A surface built largely of β-strands poses a problem of mixed chemistry: a binder must cover exposed nonpolar side chains while accommodating the polar groups that lie among them. The site on the WYL domain-containing protein from Thermicanus is such a surface, and the starting design, a helical minibinder of 85 residues, lays its first two helices across it. All structures and binding outcomes here come from computed models of the complex, and none is measured.

Target sequence: MRVLLRKALSQQRPIEVIYLDEKGLLTQRVIQVYHFDETHLFGYCFLRREPRTFRLDRILAMTETGKKRSKKIPV

Starting binder: MSRREKEMMVYGQFLRLYNFLKRMLKKRVSERQLRHILNAFNFLLRLARKYGVAYSKRILRIKREIKKLLKRLKKKVARIAAAAQ

Folding the sequences together gives this model.
């Protein structure tokens, strides 16, 4: 997990995740990573179209995307 | 990443779903939740293909175990849906 997050951050590529939301649903999301620590991921969520904090322990699966950072990502 | 590292990374993600399913078998699960679980499984299948580890013995084994749990969960969801009618 941390290896993929480091790579995505350095390459400015979004990640695709399976995230367990607060309602108990496994949702698929695309996230542009801003930074992460040992417990949380901070990034822009393309599904919600806003910056959000994600718990790392709620990420079931993760992969890199083939696309570099979108030019349309809000600051 | 080496093939070994890719395999262990992908296996860890399958294991996270496996453990989640064991917890869900102890709970009431809706048809909506089941659909989201099935989508997550399909995501992991694509992930295994993407990293070229779909046919590793370890991945095939955890996939079979997940399929067993999914079969049990599907029966439970169908039984609960019938009882609610």
């Amino acid at each position: 997990m941390r290896v993929l997050l480091r790579k995505a951050l350095s390459q400015q590529r979004p990640i695709e995740v399976i995230y367990l939301d607060e309602k108990g649903l496994l949702t698929q999301r695309v996230i542009q990573v801003y930074h992460f620590d040992e417990t949380h991921l901070f990034g822009y969520c393309f599904l919600r179209r806003e910056p959000r904090t994600f718990r790392l322990d709620r990420i079931l699966a993760m992969t890199e995307t083939g696309k570099k950072r979108s030019k349309k990502i809000p600051v | 990443m080496s093939r070994r590292e890719k395999e262990m990374m992908v296996y860890g993600q399958f294991l996270r779903l496996y453990n989640f399913l064991k917890r869900m078998l102890k709970k009431r699960v809706s048809e909506r939740q089941l659909r989201h679980i099935l989508n997550a499984f399909n995501f992991l299948l694509r992930l295994a293909r993407k990293y070229g580890v779909a046919y590793s013995k370890r991945i095939l084994r955890i996939k079979r175990e997940i399929k067993k749990l999914l079969k049990r969960l599907k029966k439970k969801v169908a039984r609960i849906a019938a009882a609610a009618q």

Target residues are identified as such; all others belong to the binder.

## Trial 1: Position 43

The change p.Phe43Asp puts a carboxylate in helix 2, replacing a ring that rests against target Glu16, Ile18, Gln28, Ala61 and Thr63. The variant is dropped, as it is predicted to bind far worse than the starting design.

Asp43 still reaches target Ala61 and Thr63 and forms a salt bridge with target Arg69, but the pose shifts, and Met9, Gln13 and Ala40 lose packing contacts. An ion pair probably cannot replace the broad nonpolar cover of the ring.

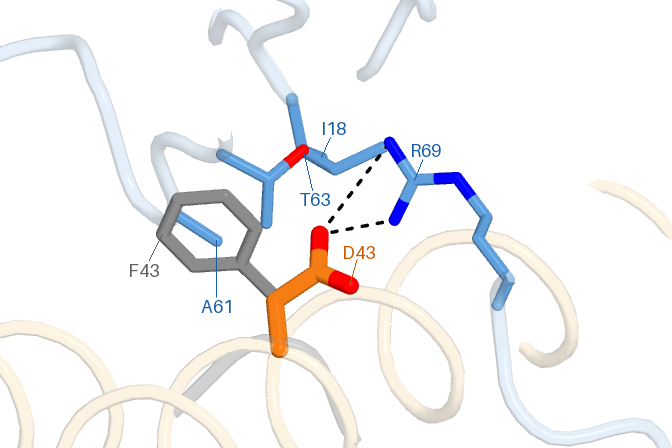
The change p.Phe43Asp, with the old binder laid onto the new pose, the old side chain in gray, the new in orange, and target Ile18, Ala61, Thr63 and Arg69 in blue. Only one of the repeated predictions is pictured each time, with dashes for its possible hydrogen bonds; the discussion ignores those that don't recur across predictions.

## Trial 2: Position 40

In helix 2, p.Ala40Leu enlarges a side chain that meets target Ile18 and Leu26. Bearing this substitution, the binder is predicted to bind less strongly.

Leu40 keeps both partners and adds target Leu60, and helix 1 gains contacts, but Gln33 parts from target Leu25 and Phe43 from target Gln28. The extra bulk may disturb the seating of helix 2.

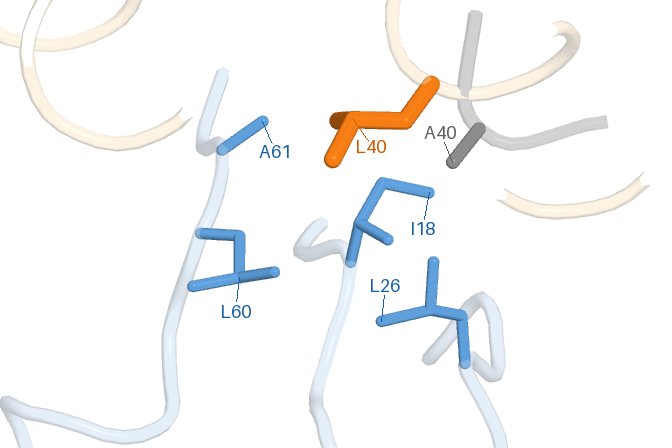
The change p.Ala40Leu beside target Ile18, Leu26, Leu60 and Ala61.

## Trial 3: Position 33

The change p.Gln33Val shortens a helix 2 residue lying against target Leu25. This variant is expected to bind less tightly than the running best.

Val33 only grazes that leucine, and Ala40 loses target Leu26. Shorter reach may be the cost in this setting.

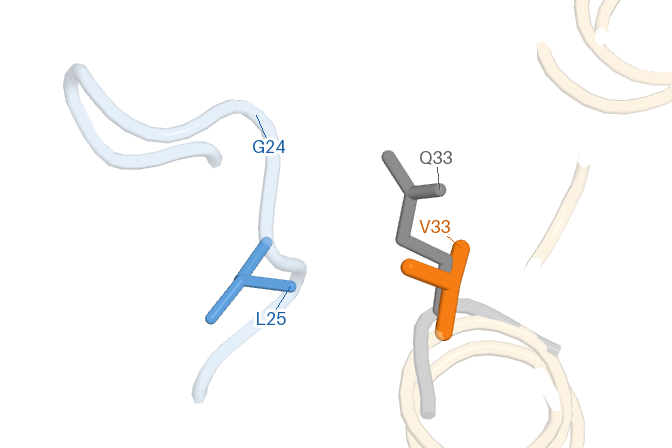
The change p.Gln33Val near target Gly24 and Leu25.

## Trial 4: Position 20

In helix 1, p.Phe20Trp enlarges the ring covering target Leu20, Leu26 and Leu60. The variant is set aside, with worse predicted binding.

Trp20 touches the same three leucines, so the contacts do not explain the loss.

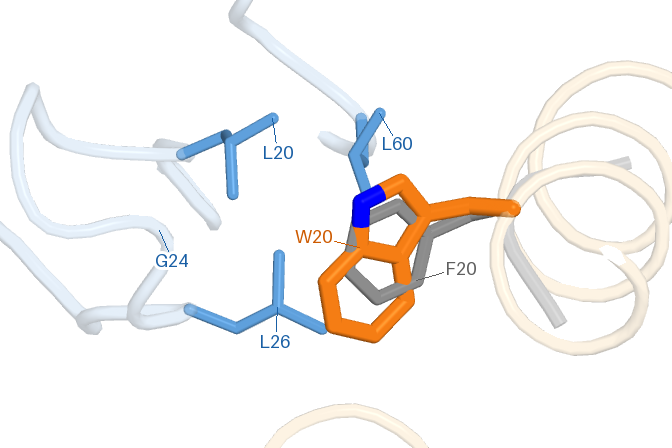
The change p.Phe20Trp among target Leu20, Gly24, Leu26 and Leu60.

## Trial 5: Position 16

The change p.Arg16His replaces a helix 1 arginine that lies along target Leu60 and hydrogen-bonds to the backbone of target Ile59. With histidine here, the binder is computed to bind far less strongly.

His16 keeps the packing and bonds instead to the backbone of target Leu60. The rigid ring may fit poorly, although so modest a rearrangement hardly accounts for the size of the loss.

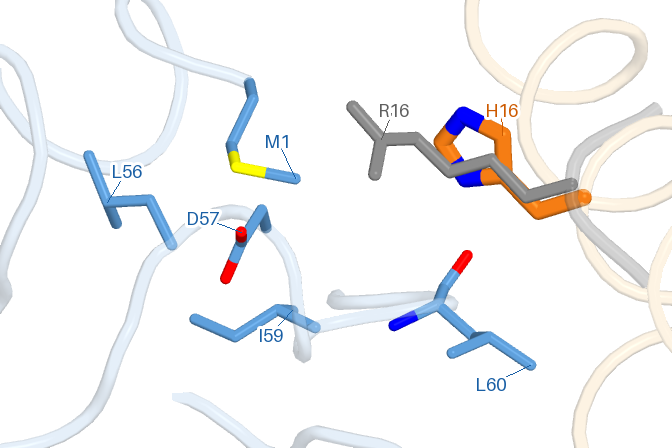
The change p.Arg16His near target Met1, Leu56, Asp57, Ile59 and Leu60.

## Trial 6: Positions 14 and 37

Here p.Phe14Tyr in helix 1 accompanies p.Ile37Thr in helix 2. Phe14 has no steady target contact, and Ile37 only brushes target Leu26. The variant is predicted to bind more tightly than the running best, and both changes are carried forward.

Tyr14 likewise has no steady partner, and Thr37 remains marginal. The contacts leave the gain unexplained, and neither change can be credited alone.

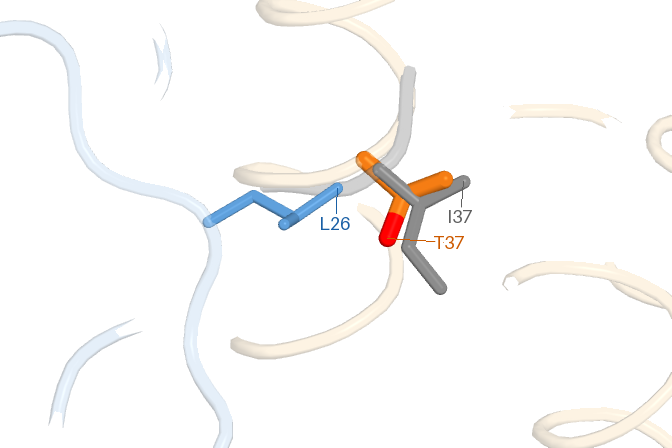
The change p.Ile37Thr beside target Leu26.

## Trial 7: Position 47

The change p.Leu47Val trims a helix 2 side chain resting on target Thr63. The variant is kept: it is predicted to bind better and becomes the running best.

Val47 holds the same contact, while Phe43 gains target Val17 and Leu44 settles against target Ala61. Lys50 gives up its hydrogen bond to target Thr63. The smaller residue plausibly lets this stretch of helix fit the strands more closely.

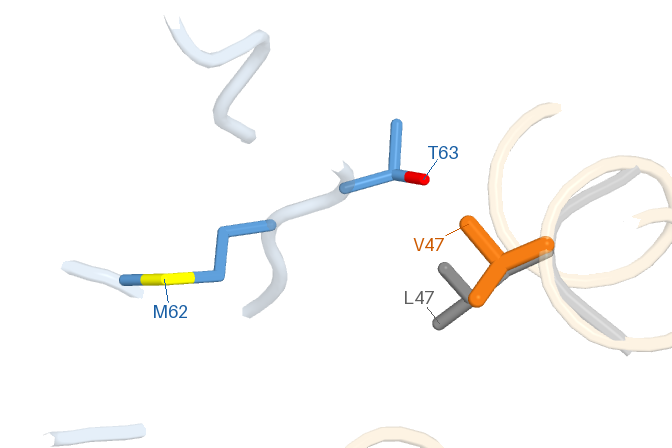
The change p.Leu47Val beside target Met62 and Thr63.

## Trial 8: Position 13

In helix 1, p.Gln13Val replaces a glutamine that touches target Ala61 and hydrogen-bonds to the backbone of target Met62. Bearing valine, the binder is predicted to bind far less strongly.

The model cannot place it reliably, so no new contacts can be read. Valine lacks both the reach and the amide of glutamine, which suggests that the backbone bond matters.

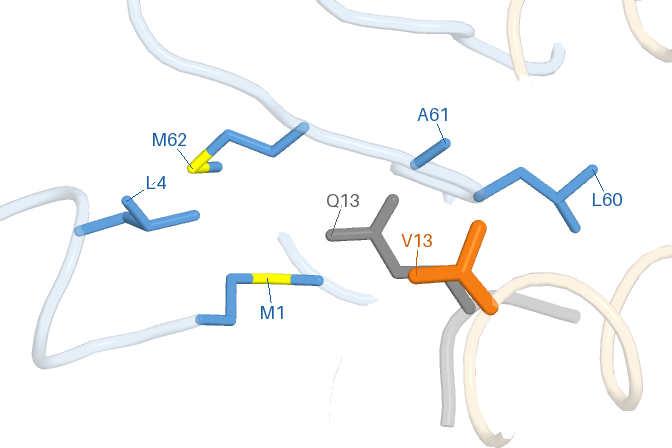
The change p.Gln13Val with target Met1, Leu4, Leu60, Ala61 and Met62.

## Trial 9: Positions 20 and 44

The changes p.Phe20Asn and p.Leu44Val remove the ring over target Leu20, Leu26 and Leu60 and shorten a helix 2 contact with target Ala61. This variant is expected to bind about as tightly as the running best, which stays in place.

Asn20 retains only target Leu60, and Val44 scarcely reaches target Ala61. Meanwhile Thr37 closes on target Leu26 and Lys50 bonds again to target Thr63, gains that may offset the lost packing.

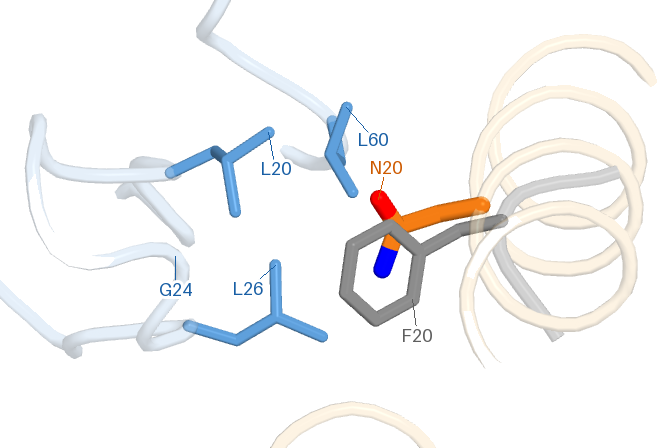
The change p.Phe20Asn among target Leu20, Gly24, Leu26 and Leu60.

## Trial 10: Positions 13 and 50

The pair p.Gln13Ile and p.Lys50Gln alters two residues that hydrogen-bond to backbone, Gln13 at target Met62 and Lys50, in helix 2, at target Glu64. The variant is discarded, with far worse predicted binding.

Ile13 touches target Ala61 but cannot make the bond, and Gln50 bonds to target Thr63 instead. Arg46 gains a salt bridge to target Glu16, while Phe20, Asn39 and Phe43 each lose a contact. Trial 8 makes position 13 the likelier cause, without clearing position 50.

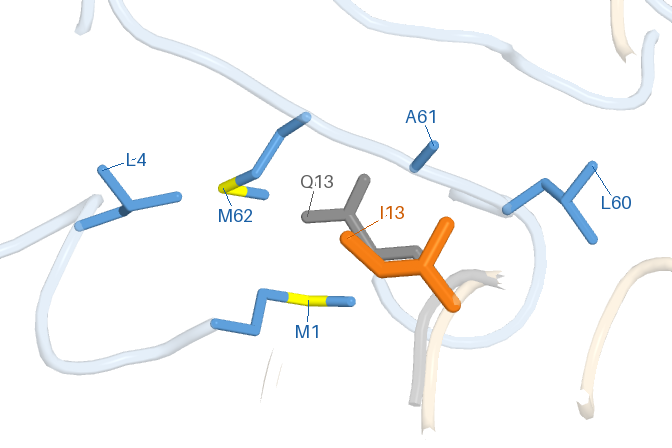
The change p.Gln13Ile with target Met1, Leu4, Leu60, Ala61 and Met62.

## Trial 11: Positions 16 and 36

Next come p.Arg16Asn and p.His36Arg. In the running best, Arg16 simply lies against target Leu60, while His36 in helix 2 touches target Leu25 and bonds to the backbone of target Leu26. With both substitutions, predicted binding strength is essentially unchanged, and neither is kept.

Arg36 preserves the histidine's interactions and adds packing against target Leu26, which Ala40 loses. Asn16 touches target Leu60 and bonds to its backbone, just as His16 did, so those contacts cannot explain the different outcomes. Asparagine may fit better, or Arg36 may compensate.

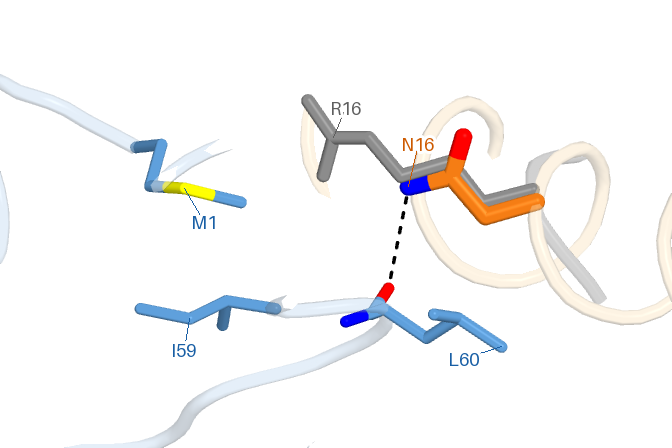
The change p.Arg16Asn near target Met1, Ile59 and Leu60.

## Trial 12: Position 39

The change p.Asn39Arg replaces a helix 2 amide that hydrogen-bonds to target Gln28. The variant is modelled as binding about as tightly as the running best and is not adopted.

Arg39 finds no steady partner. The lost bond probably contributes little, as is common where water can take over.

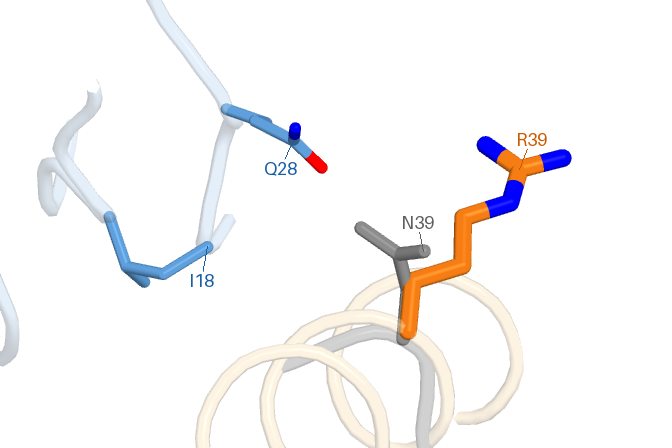
The change p.Asn39Arg near target Ile18 and Gln28.

## Trial 13: Positions 20 and 33

Here p.Phe20Tyr adds a hydroxyl to the ring over the three target leucines, and p.Gln33Val again shortens the neighbor of target Leu25. The variant brings neither gain nor loss in predicted binding, and the running best stands.

Tyr20 keeps target Leu20 and Leu26, exchanging target Leu60 for a hydrogen bond to the backbone of target Gly24. Val33 now sits against target Leu25, so its poor reach in trial 3 seems to depend on context.

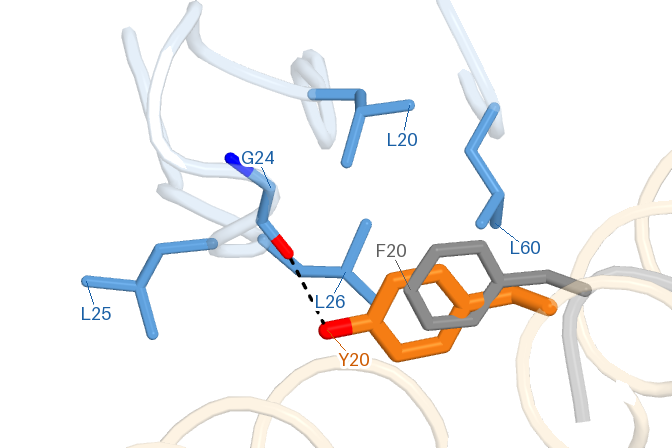
The change p.Phe20Tyr among target Leu20, Gly24, Leu25, Leu26 and Leu60.

## Trial 14: Position 40

The change p.Ala40Ile puts a β-branched side chain where a methyl group meets target Ile18 and Leu26. Carrying it, the binder is predicted to bind far less strongly.

Ile40 keeps both contacts, but His36 trades its backbone bond at target Leu26 for simple packing, Arg16 loses target Leu60, and Gln33 loses target Leu25. As with leucine, bulk here appears to unseat other parts of the interface.

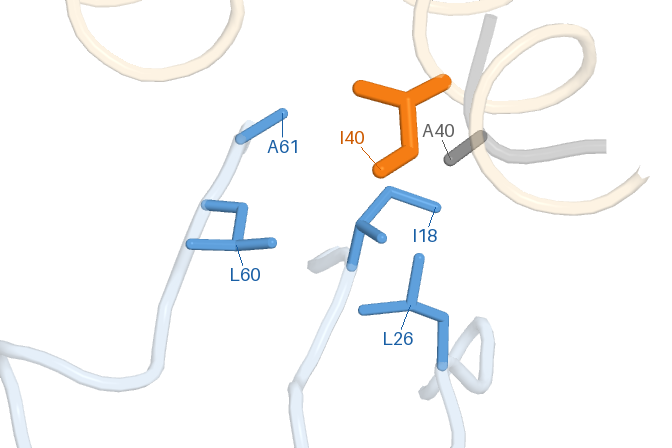
The change p.Ala40Ile beside target Ile18, Leu26, Leu60 and Ala61.

## Trial 15: Positions 16 and 47

The changes p.Arg16Lys and p.Val47Tyr alter residues resting on target Leu60 and Thr63, respectively. This variant is expected to bind far less tightly than the running best.

No dependable arrangement of the complex emerges. A large ring may crowd the place where trimming helped, but the lysine could also be responsible.

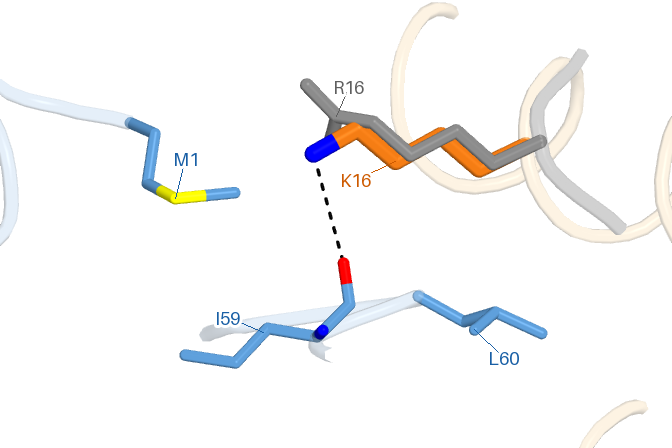
The change p.Arg16Lys with target Met1, Ile59 and Leu60.

## Trial 16: Positions 24 and 58

The changes p.Met24Gln in helix 1 and p.Arg58Lys in helix 3 involve residues with no lasting target contact. The variant is about level in predicted binding and is not retained.

Neither new side chain engages the target, which is the likely reason.

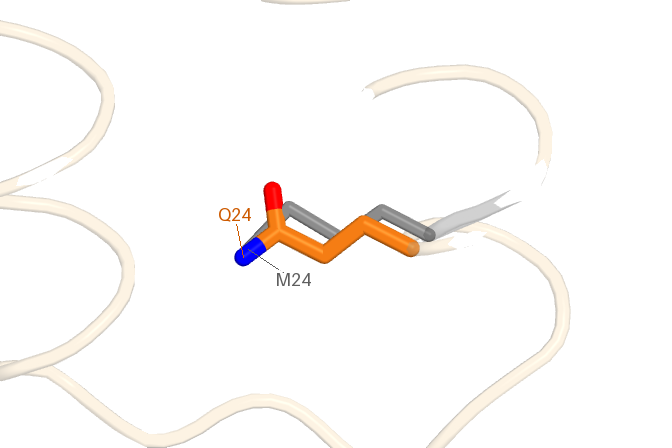
The change p.Met24Gln, with no target residue close enough to be drawn.

## Trial 17: Positions 17 and 40

In helix 1, p.Leu17Phe enlarges a residue that skims target Leu26 and Leu60, while p.Ala40Ser adds a hydroxyl beside target Ile18 and Leu26. Bearing both, the binder has much the same computed affinity, and the running best is unchanged.

Phe17 meets target Leu26, and Ser40 keeps alanine's partners. Tyr51 gains packing with target Glu64 as Asn39 loses its bond to target Gln28. Serine is probably small enough to fit where leucine and isoleucine intrude.

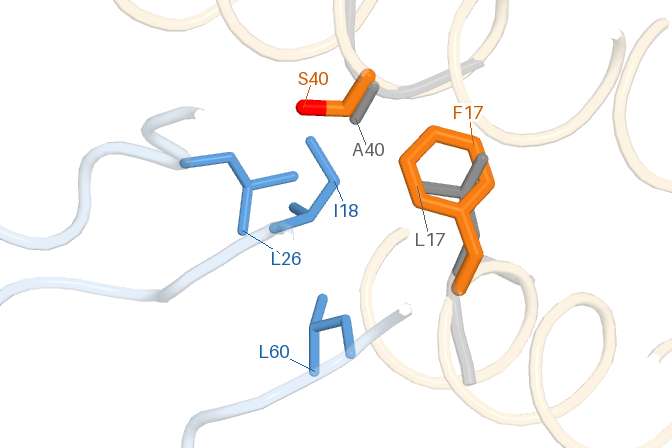
The changes p.Ala40Ser and p.Leu17Phe beside target Ile18, Leu26 and Leu60.

## Trial 18: Positions 17 and 20

Now p.Leu17Phe joins p.Phe20Tyr, altering both a glancing contact with target Leu26 and Leu60 and the ring that covers them and target Leu20. The variant is predicted to bind about as tightly as the running best and is not carried forward.

Phe17 meets target Leu26, and Tyr20 covers all three leucines. Arg46 pairs with target Glu16 and Tyr51 touches target Glu64, while Asn39 loses its bond. The patch seems to accept added aromatic surface without rewarding it.

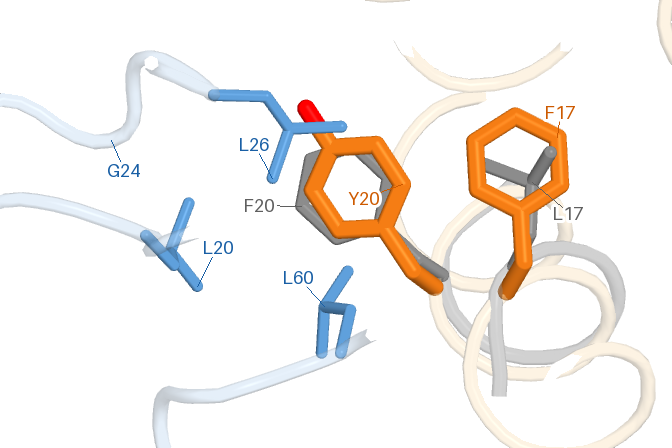
The changes p.Phe20Tyr and p.Leu17Phe among target Leu20, Gly24, Leu26 and Leu60.

## Trial 19: Positions 13 and 50

The pair p.Gln13Leu and p.Lys50His replaces the residues bonded to the backbone of target Met62 and Glu64. The variant is dropped, since its predicted binding is far worse.

Its position on the target is too uncertain to interpret. Loss of the Gln13 amide is again a plausible cause, though His50 may contribute.

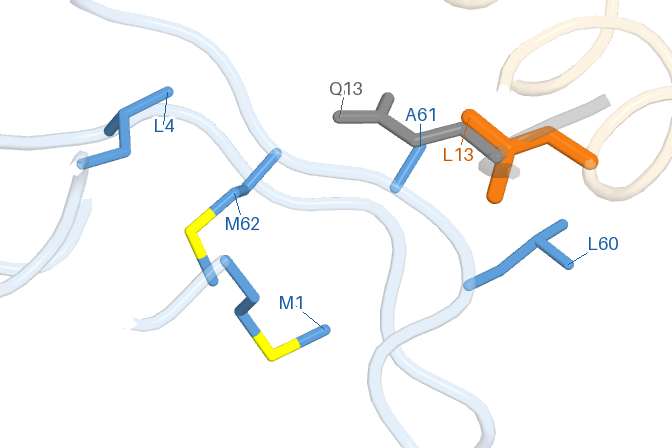
The change p.Gln13Leu with target Met1, Leu4, Leu60, Ala61 and Met62.

## What the target asks of a binder

The best design overall comes from trial 7. It carries p.Phe14Tyr, p.Ile37Thr and p.Leu47Val, has a confidently modelled interface, and is predicted to bind far better than the starting design.

Final binder: MSRREKEMMVYGQYLRLYNFLKRMLKKRVSERQLRHTLNAFNFLLRVARKYGVAYSKRILRIKREIKKLLKRLKKKVARIAAAAQ

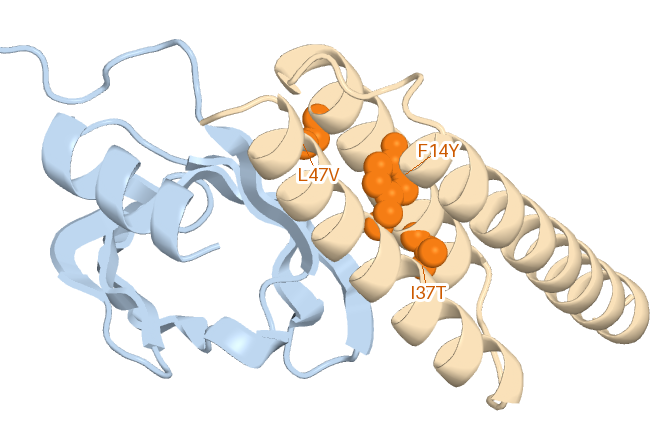
The final complex, with the target pale blue, the binder pale orange, and side chains that differ from the start as orange spheres.

The predictions favor broad nonpolar cover joined to a hydrogen bond with the target backbone. Phe43 supplies the cover, spanning target Glu16 to Ile18, Gln28, and Ala61 to Thr63, and Gln13 supplies the bond, at target Met62. Aspartate at position 43 and aliphatic residues at position 13 are best avoided.

Small side chains are favored on either side of Phe43. Position 40 suits alanine and tolerates serine in the pairing tried, whereas leucine and isoleucine weaken predicted binding. Position 47 prefers valine to leucine, and tyrosine there is suspect. Tyr14 and Thr37 are favored as a pair, for reasons the contacts do not reveal.

The target's leucine patch allows more freedom. Binder position 20 accepts phenylalanine and, alongside other changes, tyrosine or asparagine, but tryptophan is disfavored. Arginine remains the safer choice at position 16, where histidine fares very poorly, as does glutamine at position 33. At position 36, both histidine and arginine reach the backbone of target Leu26. Across the site, the predictions favor preserving the fit of the two helices over adding contacts through bulk.